# Interface substitutions in a minibinder against RsfS

The starting design is a 92-residue helical minibinder that lays its third helix across the ribosomal silencing factor RsfS from Deferribacterales.

Target sequence: MAEDTLLKDIVQFLDDKKAEHIEIYKIAEKSSLADYLVIATANSNTHANSLADFILHELKGKKIEPQGLDGYRVSKWICIDFGYILLNIMCEDERNYYNLESIWGGCTKIDASQFIEAPQKQN

Starting design: MELEEKRRESISKLLAKFVKLVKEGKEDDESLRKEFKKEVEKVSKELKLSKKRVILIIMSLAFELIFELEEKGDKELVEIVKKVIEKIEEIV

Computed backbone of the complex, before any changes:
């Protein structure tokens, strides 16, 4: 219940701010790292930091704070730990280099579009 | 870039240590889990990375290693690295 609300918010925020290639892996069956691994591509360091800023600000307004944050303002890979959701915002080169998708390709992949509201709400 | 190479090199050495521990077969599962957790926490602190980020990098490196070992036909070492991954997934 709570994970659906937070997951939807994160995916919506990523989409609102033009993150690319948003992928969600349900990893709870295979890992204690999180229930969901979210990976999104930023087109630059500035874009990655802007995505992180937006998401952290919006969620802080909802009294949701991360358990961990690394890479912010210093890396092409920002990792934000919300407990049951592990969010990874990566520049394209960094994402290709680590290839996290290959690790979790056998897990259930959730279609991010089911968490993104229809365009009529953005007219 | 230079900082990211040092992080990858440090975590690569950690993976090698885990592979060695499993390969030696001298420790039971609980001892391995405790040692892996201790080392991840140490590296997390040294590199100023979250423990989960260190684990993600280890898994990326381990998966790449498995791919390479499968190409070489080293089935025994593949199973050792898979066991390392299983133990790492148990620590959080």
């Amino acid at each position: 219940m709570a994970e659906d609300t937070l997951l939807k918010d994160i995916v919506q925020f990523l989409d609102d701010k033009k993150a690319e290639h948003i992928e969600i892996y349900k990893i709870a069956e295979k890992s204690s790292l999180a229930d969901y691994l979210v990976i999104a591509t930023a087109n630059s360091n500035t874009h990655a930091n802007s995505l992180a800023d937006f998401i952290l600000h919006e969620l802080k307004g909802k009294k949701i704070e991360p358990q961990g944050l690394d890479g912010y303002r210093v890396s092409k890979w920002i990792c934000i730990d919300f407990g049951y959701i592990l969010l990874n915002i990566m520049c394209e080169d960094e994402r290709n280099y680590y290839n996290l998708e290959s690790i979790w390709g056998g897990c259930t992949k959730i279609d991010a579009s089911q968490f993104i509201e229809a365009p009529q709400k953005q007219n | 870039m230079e900082l990211e190479e040092k992080r990858r090199e440090s975590i690569s050495k950690l993976l090698a240590k885990f592979v060695k521990l499993v390969k030696e077969g001298k420790e039971d599962d609980e001892s391995l889990r405790k040692e892996f957790k201790k080392e991840v926490e140490k590296v997390s602190k040294e590199l100023k990375l979250s423990k989960k980020r260190v684990i993600l990098i280890i898994m990326s490196l381990a998966f790449e290693l498995i791919f390479e070992l499968e190409e070489k036909g080293d089935k025994e070492l593949v199973e050792i690295v898979k066991k390392v991954i299983e133990k790492i997934e148990e620590i959080v």

On helix 3, binder K52 and R53 form salt bridges with target D81 and D70, respectively. Binder I55, L56, I57, M59 and F63 cover a hydrophobic surface that includes target L33, W77, Y98, I103 and W104. Helix 1 reaches target Y97, and the binder's C-terminal end meets target S32 and L33.

All structures and binding outcomes are computed, with none tested experimentally. Each design is built on the baseline, the best design so far.

## 1. R8K, S60N

R8K with S60N — predicted effect: unfavorable for binding. Binder K8 loses arginine's hydrogen bond to target Y97, a possible cost. N60 keeps the bond to the target Y98 backbone but shifts its packing to target I103. The starting design remains the baseline.

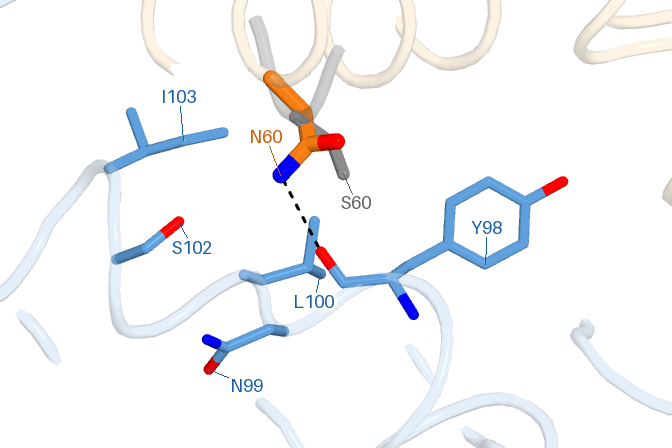
S60N near target Y98 and I103, with the old side chain gray, the new one orange and target residues blue. Dashes in these pictures mark polar contacts in a single prediction; the discussion ignores those that don't recur across predictions.

## 2. R8L, L49W, E64F, E89D

After these four substitutions, predicted affinity is higher. Binder W49 packs against target W77 and Y98, and F64 against target I103, both from previously little-used positions. D89 hydrogen-bonds to target S31 and S32, while L8 retains only packing with target Y97. Added burial and polar bonding may both contribute, and this design becomes the baseline.

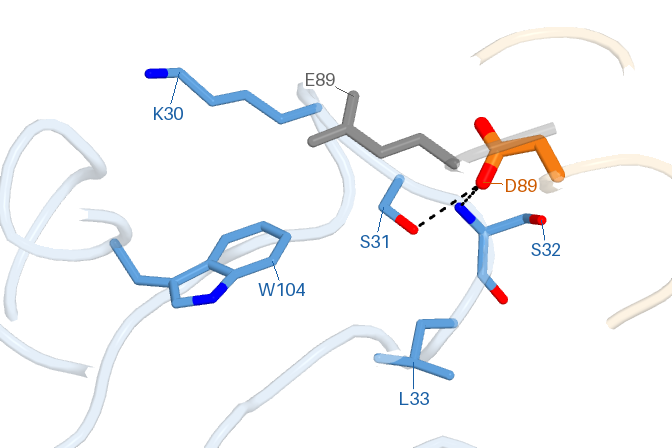
E89D beside target S31 and S32.

## 3. W49K, S60F

In brief, the prediction for W49K with S60F is much worse. Binder K49 gives up the packing against target W77 and Y98. F60 reaches target Y97 and Y98 but loses the hydrogen bond that serine makes to target W104 in this baseline. Neither substitution is kept.

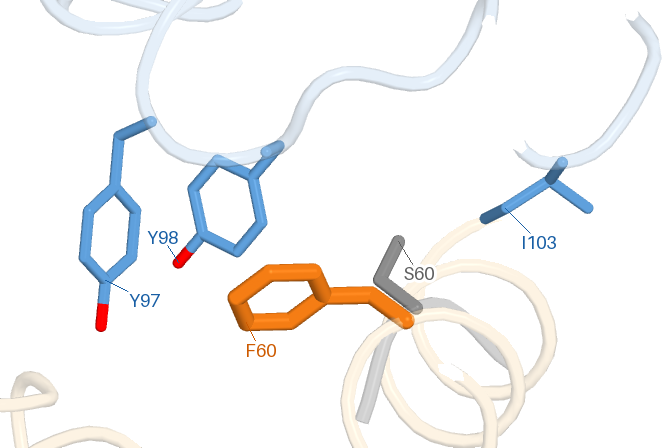
S60F near target Y97, Y98 and I103, with the old binder laid onto the new pose.

## 4. I57F, F63W

I57F with F63W — predicted effect: strongly unfavorable. Binder F57 loses target W77, and W63 trades target K30 and W104 for I103. Binder W49 also leaves target Y98, suggesting that the larger rings disturb neighboring packing. The baseline stands.

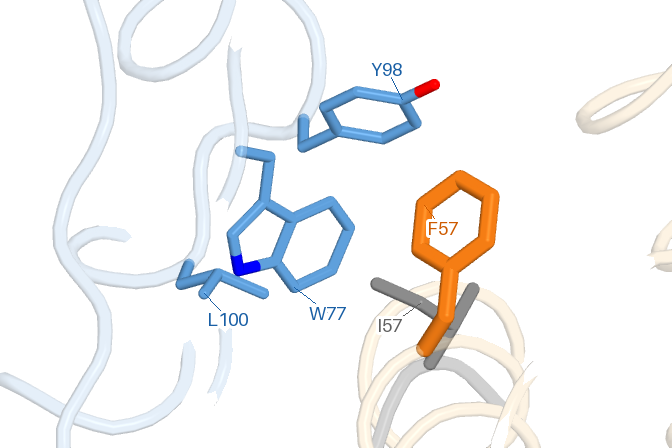
I57F near target W77 and Y98.

## 5. E4P, E5D, R7E, F63E

After these substitutions, modeled affinity is much lower. Binder P4 only grazes target Y97, D5 hydrogen-bonds to it, and E7 has no lasting contact. E63 places a carboxylate against hydrophobic target I103, which probably carries a desolvation cost. All four are discarded.

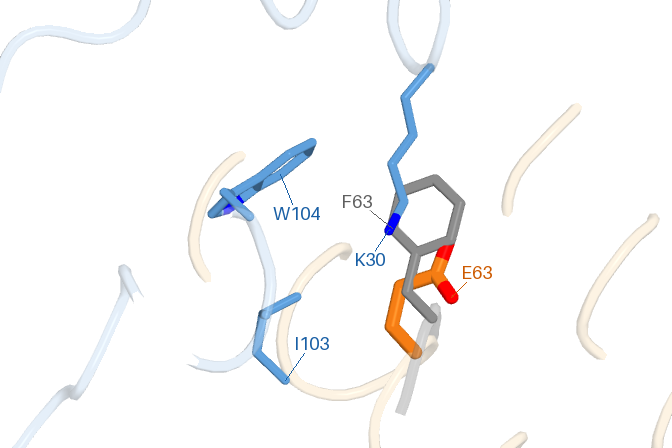
F63E near target K30, I103 and W104.

## 6. E4Q, S50D, K52W, I55V

The predicted verdict on this set is far worse. No reliable pose emerges, so the new contacts are unknown. K52W removes the charge that pairs with target D81, and S50D may repel target D70. E4Q and I55V alter residues that rested against target Y97/Y98 and L33, respectively. None is retained.

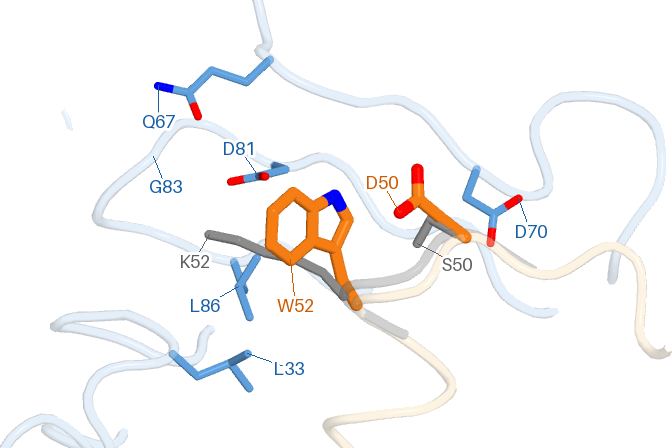
K52W and S50D with target L33, D70 and D81.

## 7. S50T, R53F

S50T with R53F — predicted effect: favorable for binding. Binder T50 preserves the hydrogen bonds to target D70. F53 gives up arginine's salt bridge and lies against target D70, W77 and C79, suggesting that ring packing can replace charge pairing here. The pose shifts, and binder S60 regains its bond to the target Y98 backbone. Both substitutions enter the baseline.

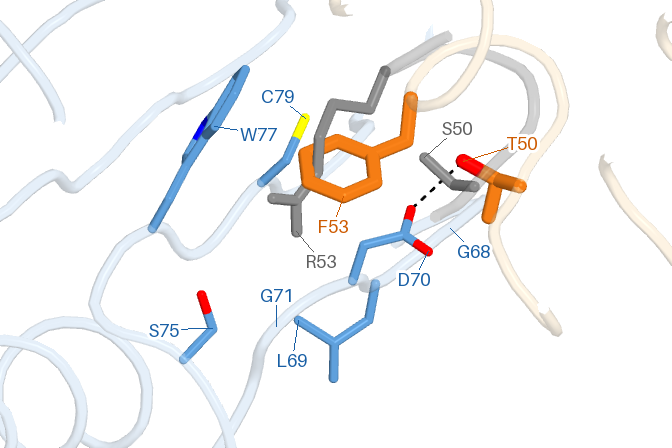
R53F and S50T beside target D70, W77 and C79.

## 8. I57L, M59K

After I57L and M59K, expected affinity is lower. Binder L57 keeps target W77 and adds Y98, whereas K59 keeps target W104 but loses L33. A charge on this nonpolar patch is a plausible cause. The baseline is unchanged.

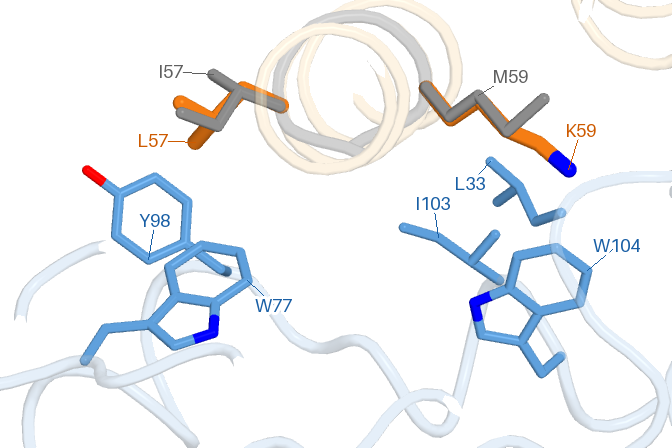
M59K and I57L near target L33, W77, Y98 and W104.

## 9. F53D, I55Y, I57F, V92A

In short, this combination is predicted to be much worse. The binder cannot be placed with confidence. F53D puts an acid where a ring met target D70, inviting repulsion. I55Y and I57F enlarge residues that faced target L33 and W77, while V92A trims one that met target S32 and L33. None carries forward.

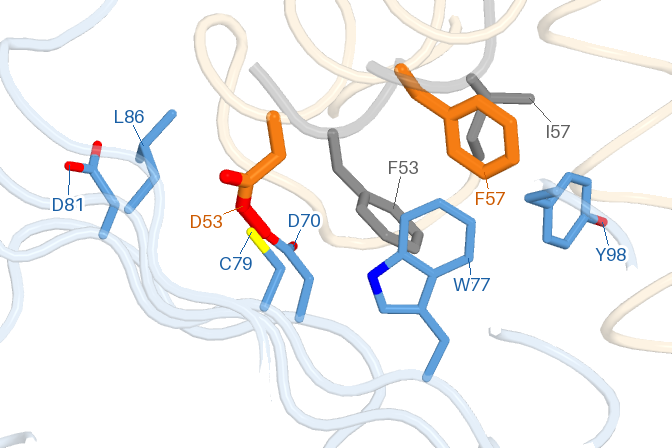
F53D and I57F with target D70, W77 and Y98.

## 10. F53R, F63Y

F53R with F63Y — predicted effect: unfavorable. Binder R53 restores the salt bridge to target D70, and Y63 bonds to the target K30 backbone. These polar gains apparently fail to offset other changes, including binder S60 parting from target Y98. The baseline keeps both phenylalanines.

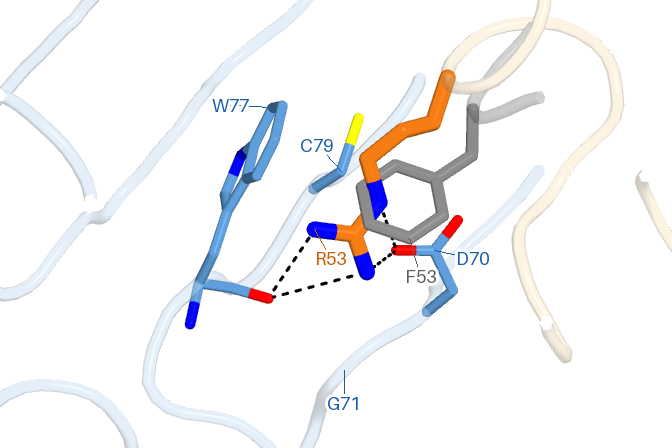
F53R beside target D70, W77 and C79.

## 11. E2Y, F53L, F63L, D89V

After these substitutions, computed affinity is much lower. Binder L53 misses target C79, and L63 only brushes the surface around target I103. V89 loses the hydrogen bonds to target S31 and S32, and Y2 finds no stable partner. Losses at several sites probably add up, and the set is dropped.

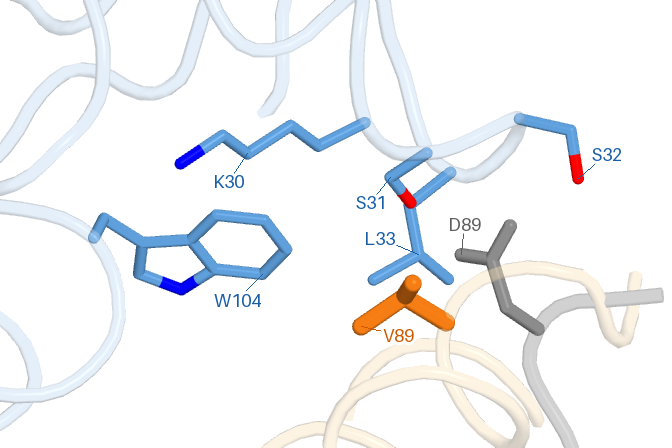
D89V beside target S31 and S32.

## 12. M59K, F63M

In a word, the prediction for M59K with F63M is worse. Binder K59 again loses target L33, this time lying against target I103 and W104, which offer no countercharge. M63 keeps target I103 but loses S102. The baseline stays.

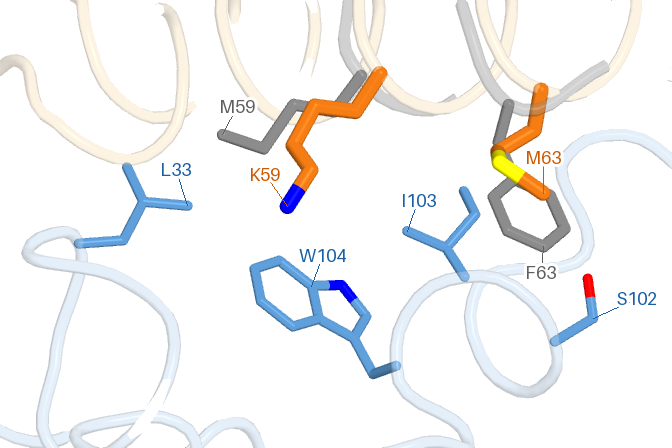
M59K and F63M near target L33, S102, I103 and W104.

## 13. E2H, F63M

E2H with F63M — predicted effect: favorable. Where glutamate had no steady contact, binder H2 packs against target D93, E94 and Y97 and hydrogen-bonds to E94. Histidine plausibly suits this acidic patch better. M63 retains target S102 and I103, while binder M59 gains target I103 and binder F67 gains target S102. Both substitutions join the baseline, although their separate contributions are unresolved.

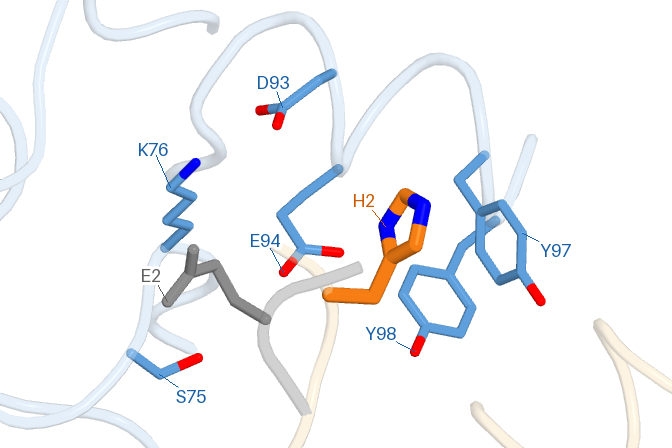
E2H beside target D93, E94 and Y97.

## 14. L56V, M59F

After L56V and M59F, predicted affinity is about the same. Binder V56 keeps target W77 and exchanges L86 and W104 for L100. F59 covers target L33, I103 and W104 as methionine does. This nonpolar pair appears tolerated but is not adopted.

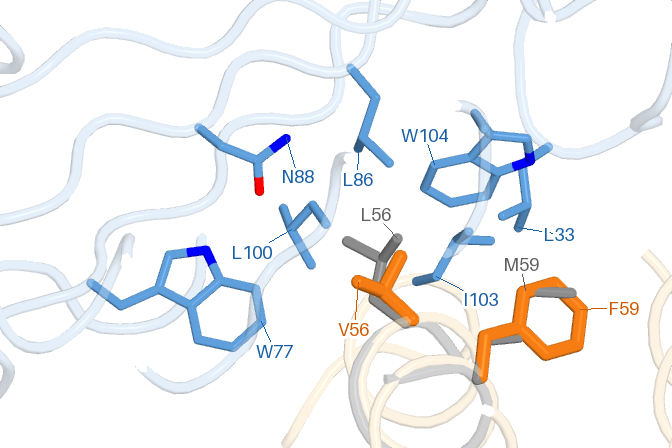
L56V and M59F among target L33, W77, L100 and W104.

## 15. M59Q, F67L

Summed up, M59Q with F67L is predicted to be worse. Binder Q59 retains only target W104, and L67 loses target S102. As with lysine, a polar group at position 59 seems poorly matched to its surroundings. Neither is kept.

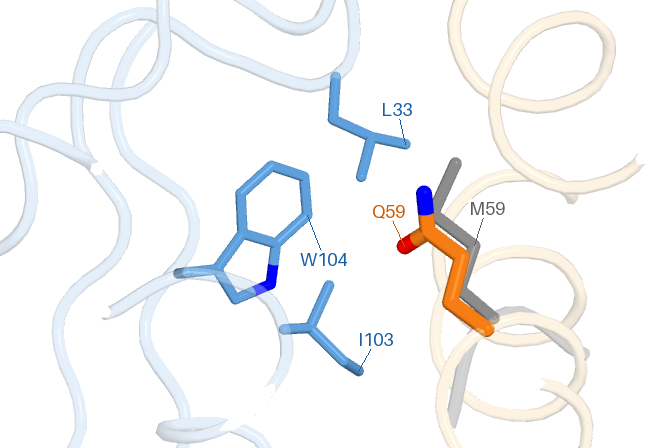
M59Q near target L33, I103 and W104.

## 16. L56Y, F67L

L56Y with F67L — predicted effect: strongly unfavorable. Binder Y56 adds packing with target L33, L37 and C79 and a hydrogen bond to target N88. However, the pose shifts, binder H2 leaves target E94 and Y97, and L67 scarcely reaches target S102. The bulky tyrosine may gain local contacts at the expense of the overall fit. The baseline holds.

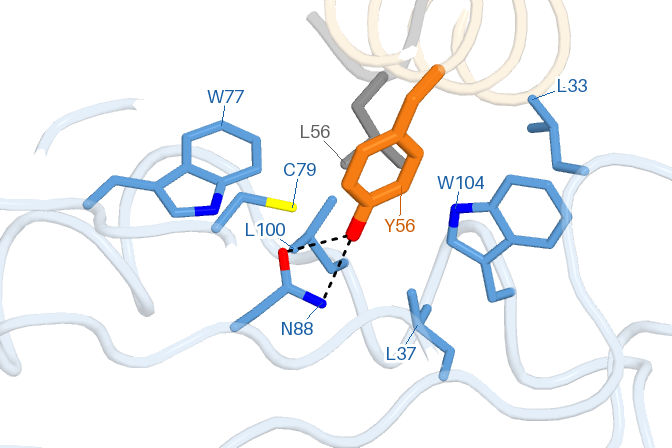
L56Y among target L37, W77, N88 and W104.

## 17. L8M, K52R, F53Y, D89K

After these substitutions, modeled affinity is lower. Binder R52 and Y53 preserve their predecessors' contacts, which therefore do not explain the decline, and M8 has no stable contact. K89 turns toward target I103 and W104 and loses the bond to target S32. That change, or binder H2 losing target E94 and Y97, may be responsible. The set is not retained.

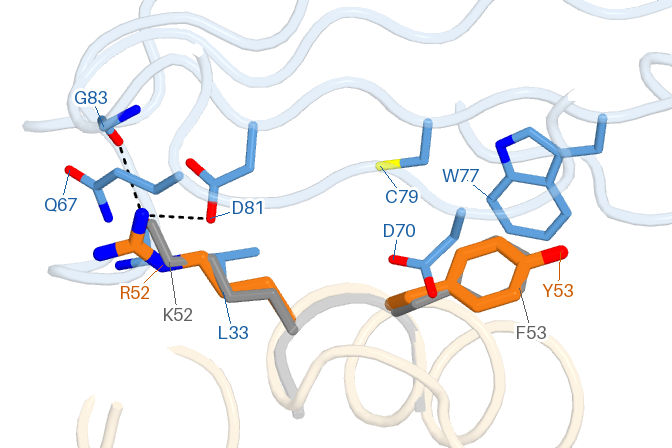
K52R and F53Y near target D70, W77 and D81.

## What the target favors

Design 13 is the best overall, with a confidently modeled interface and predicted binding far better than the start. It carries E2H, R8L, L49W, S50T, R53F, F63M, E64F and E89D.

Final design: MHLEEKRLESISKLLAKFVKLVKEGKEDDESLRKEFKKEVEKVSKELKWTKKFVILIIMSLAMFLIFELEEKGDKELVEIVKKVIEKIDEIV

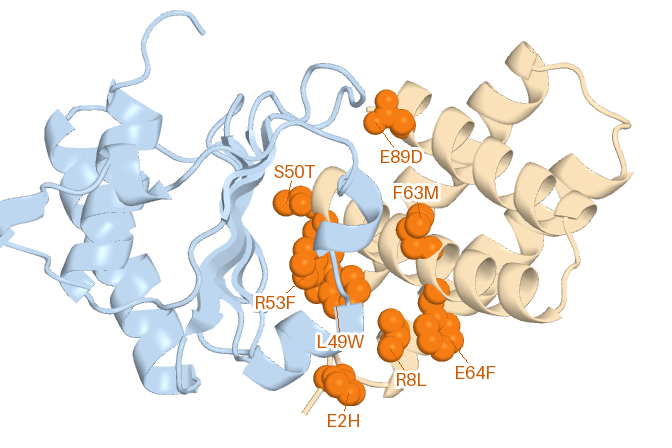
The final complex, with the target pale blue, the binder pale orange and side chains that differ from the start as orange spheres.

Because substitutions always come in groups, preferences at single positions are inferences. The predictions favor a hydrophobic face on helix 3: binder F53, L56 and I57 around target W77, I55 against target L33, and a nonpolar residue at 59 across target L33, I103 and W104. Methionine or phenylalanine at binder position 63 suits target S102 and I103.

Around this face, they favor matched polar groups. These are a positive residue at binder position 52 for target D81, small hydroxyl side chains at 50 and 60 for target D70 and Y98, aspartate at 89 for target S31 and S32, and histidine at 2 for target E94.

They disfavor designs with acids at binder positions 50, 53 or 63, lysine or glutamine at 59, or aromatic bulk at 52, 55, 56, 57 or 60, even where the larger side chain touches more of the target.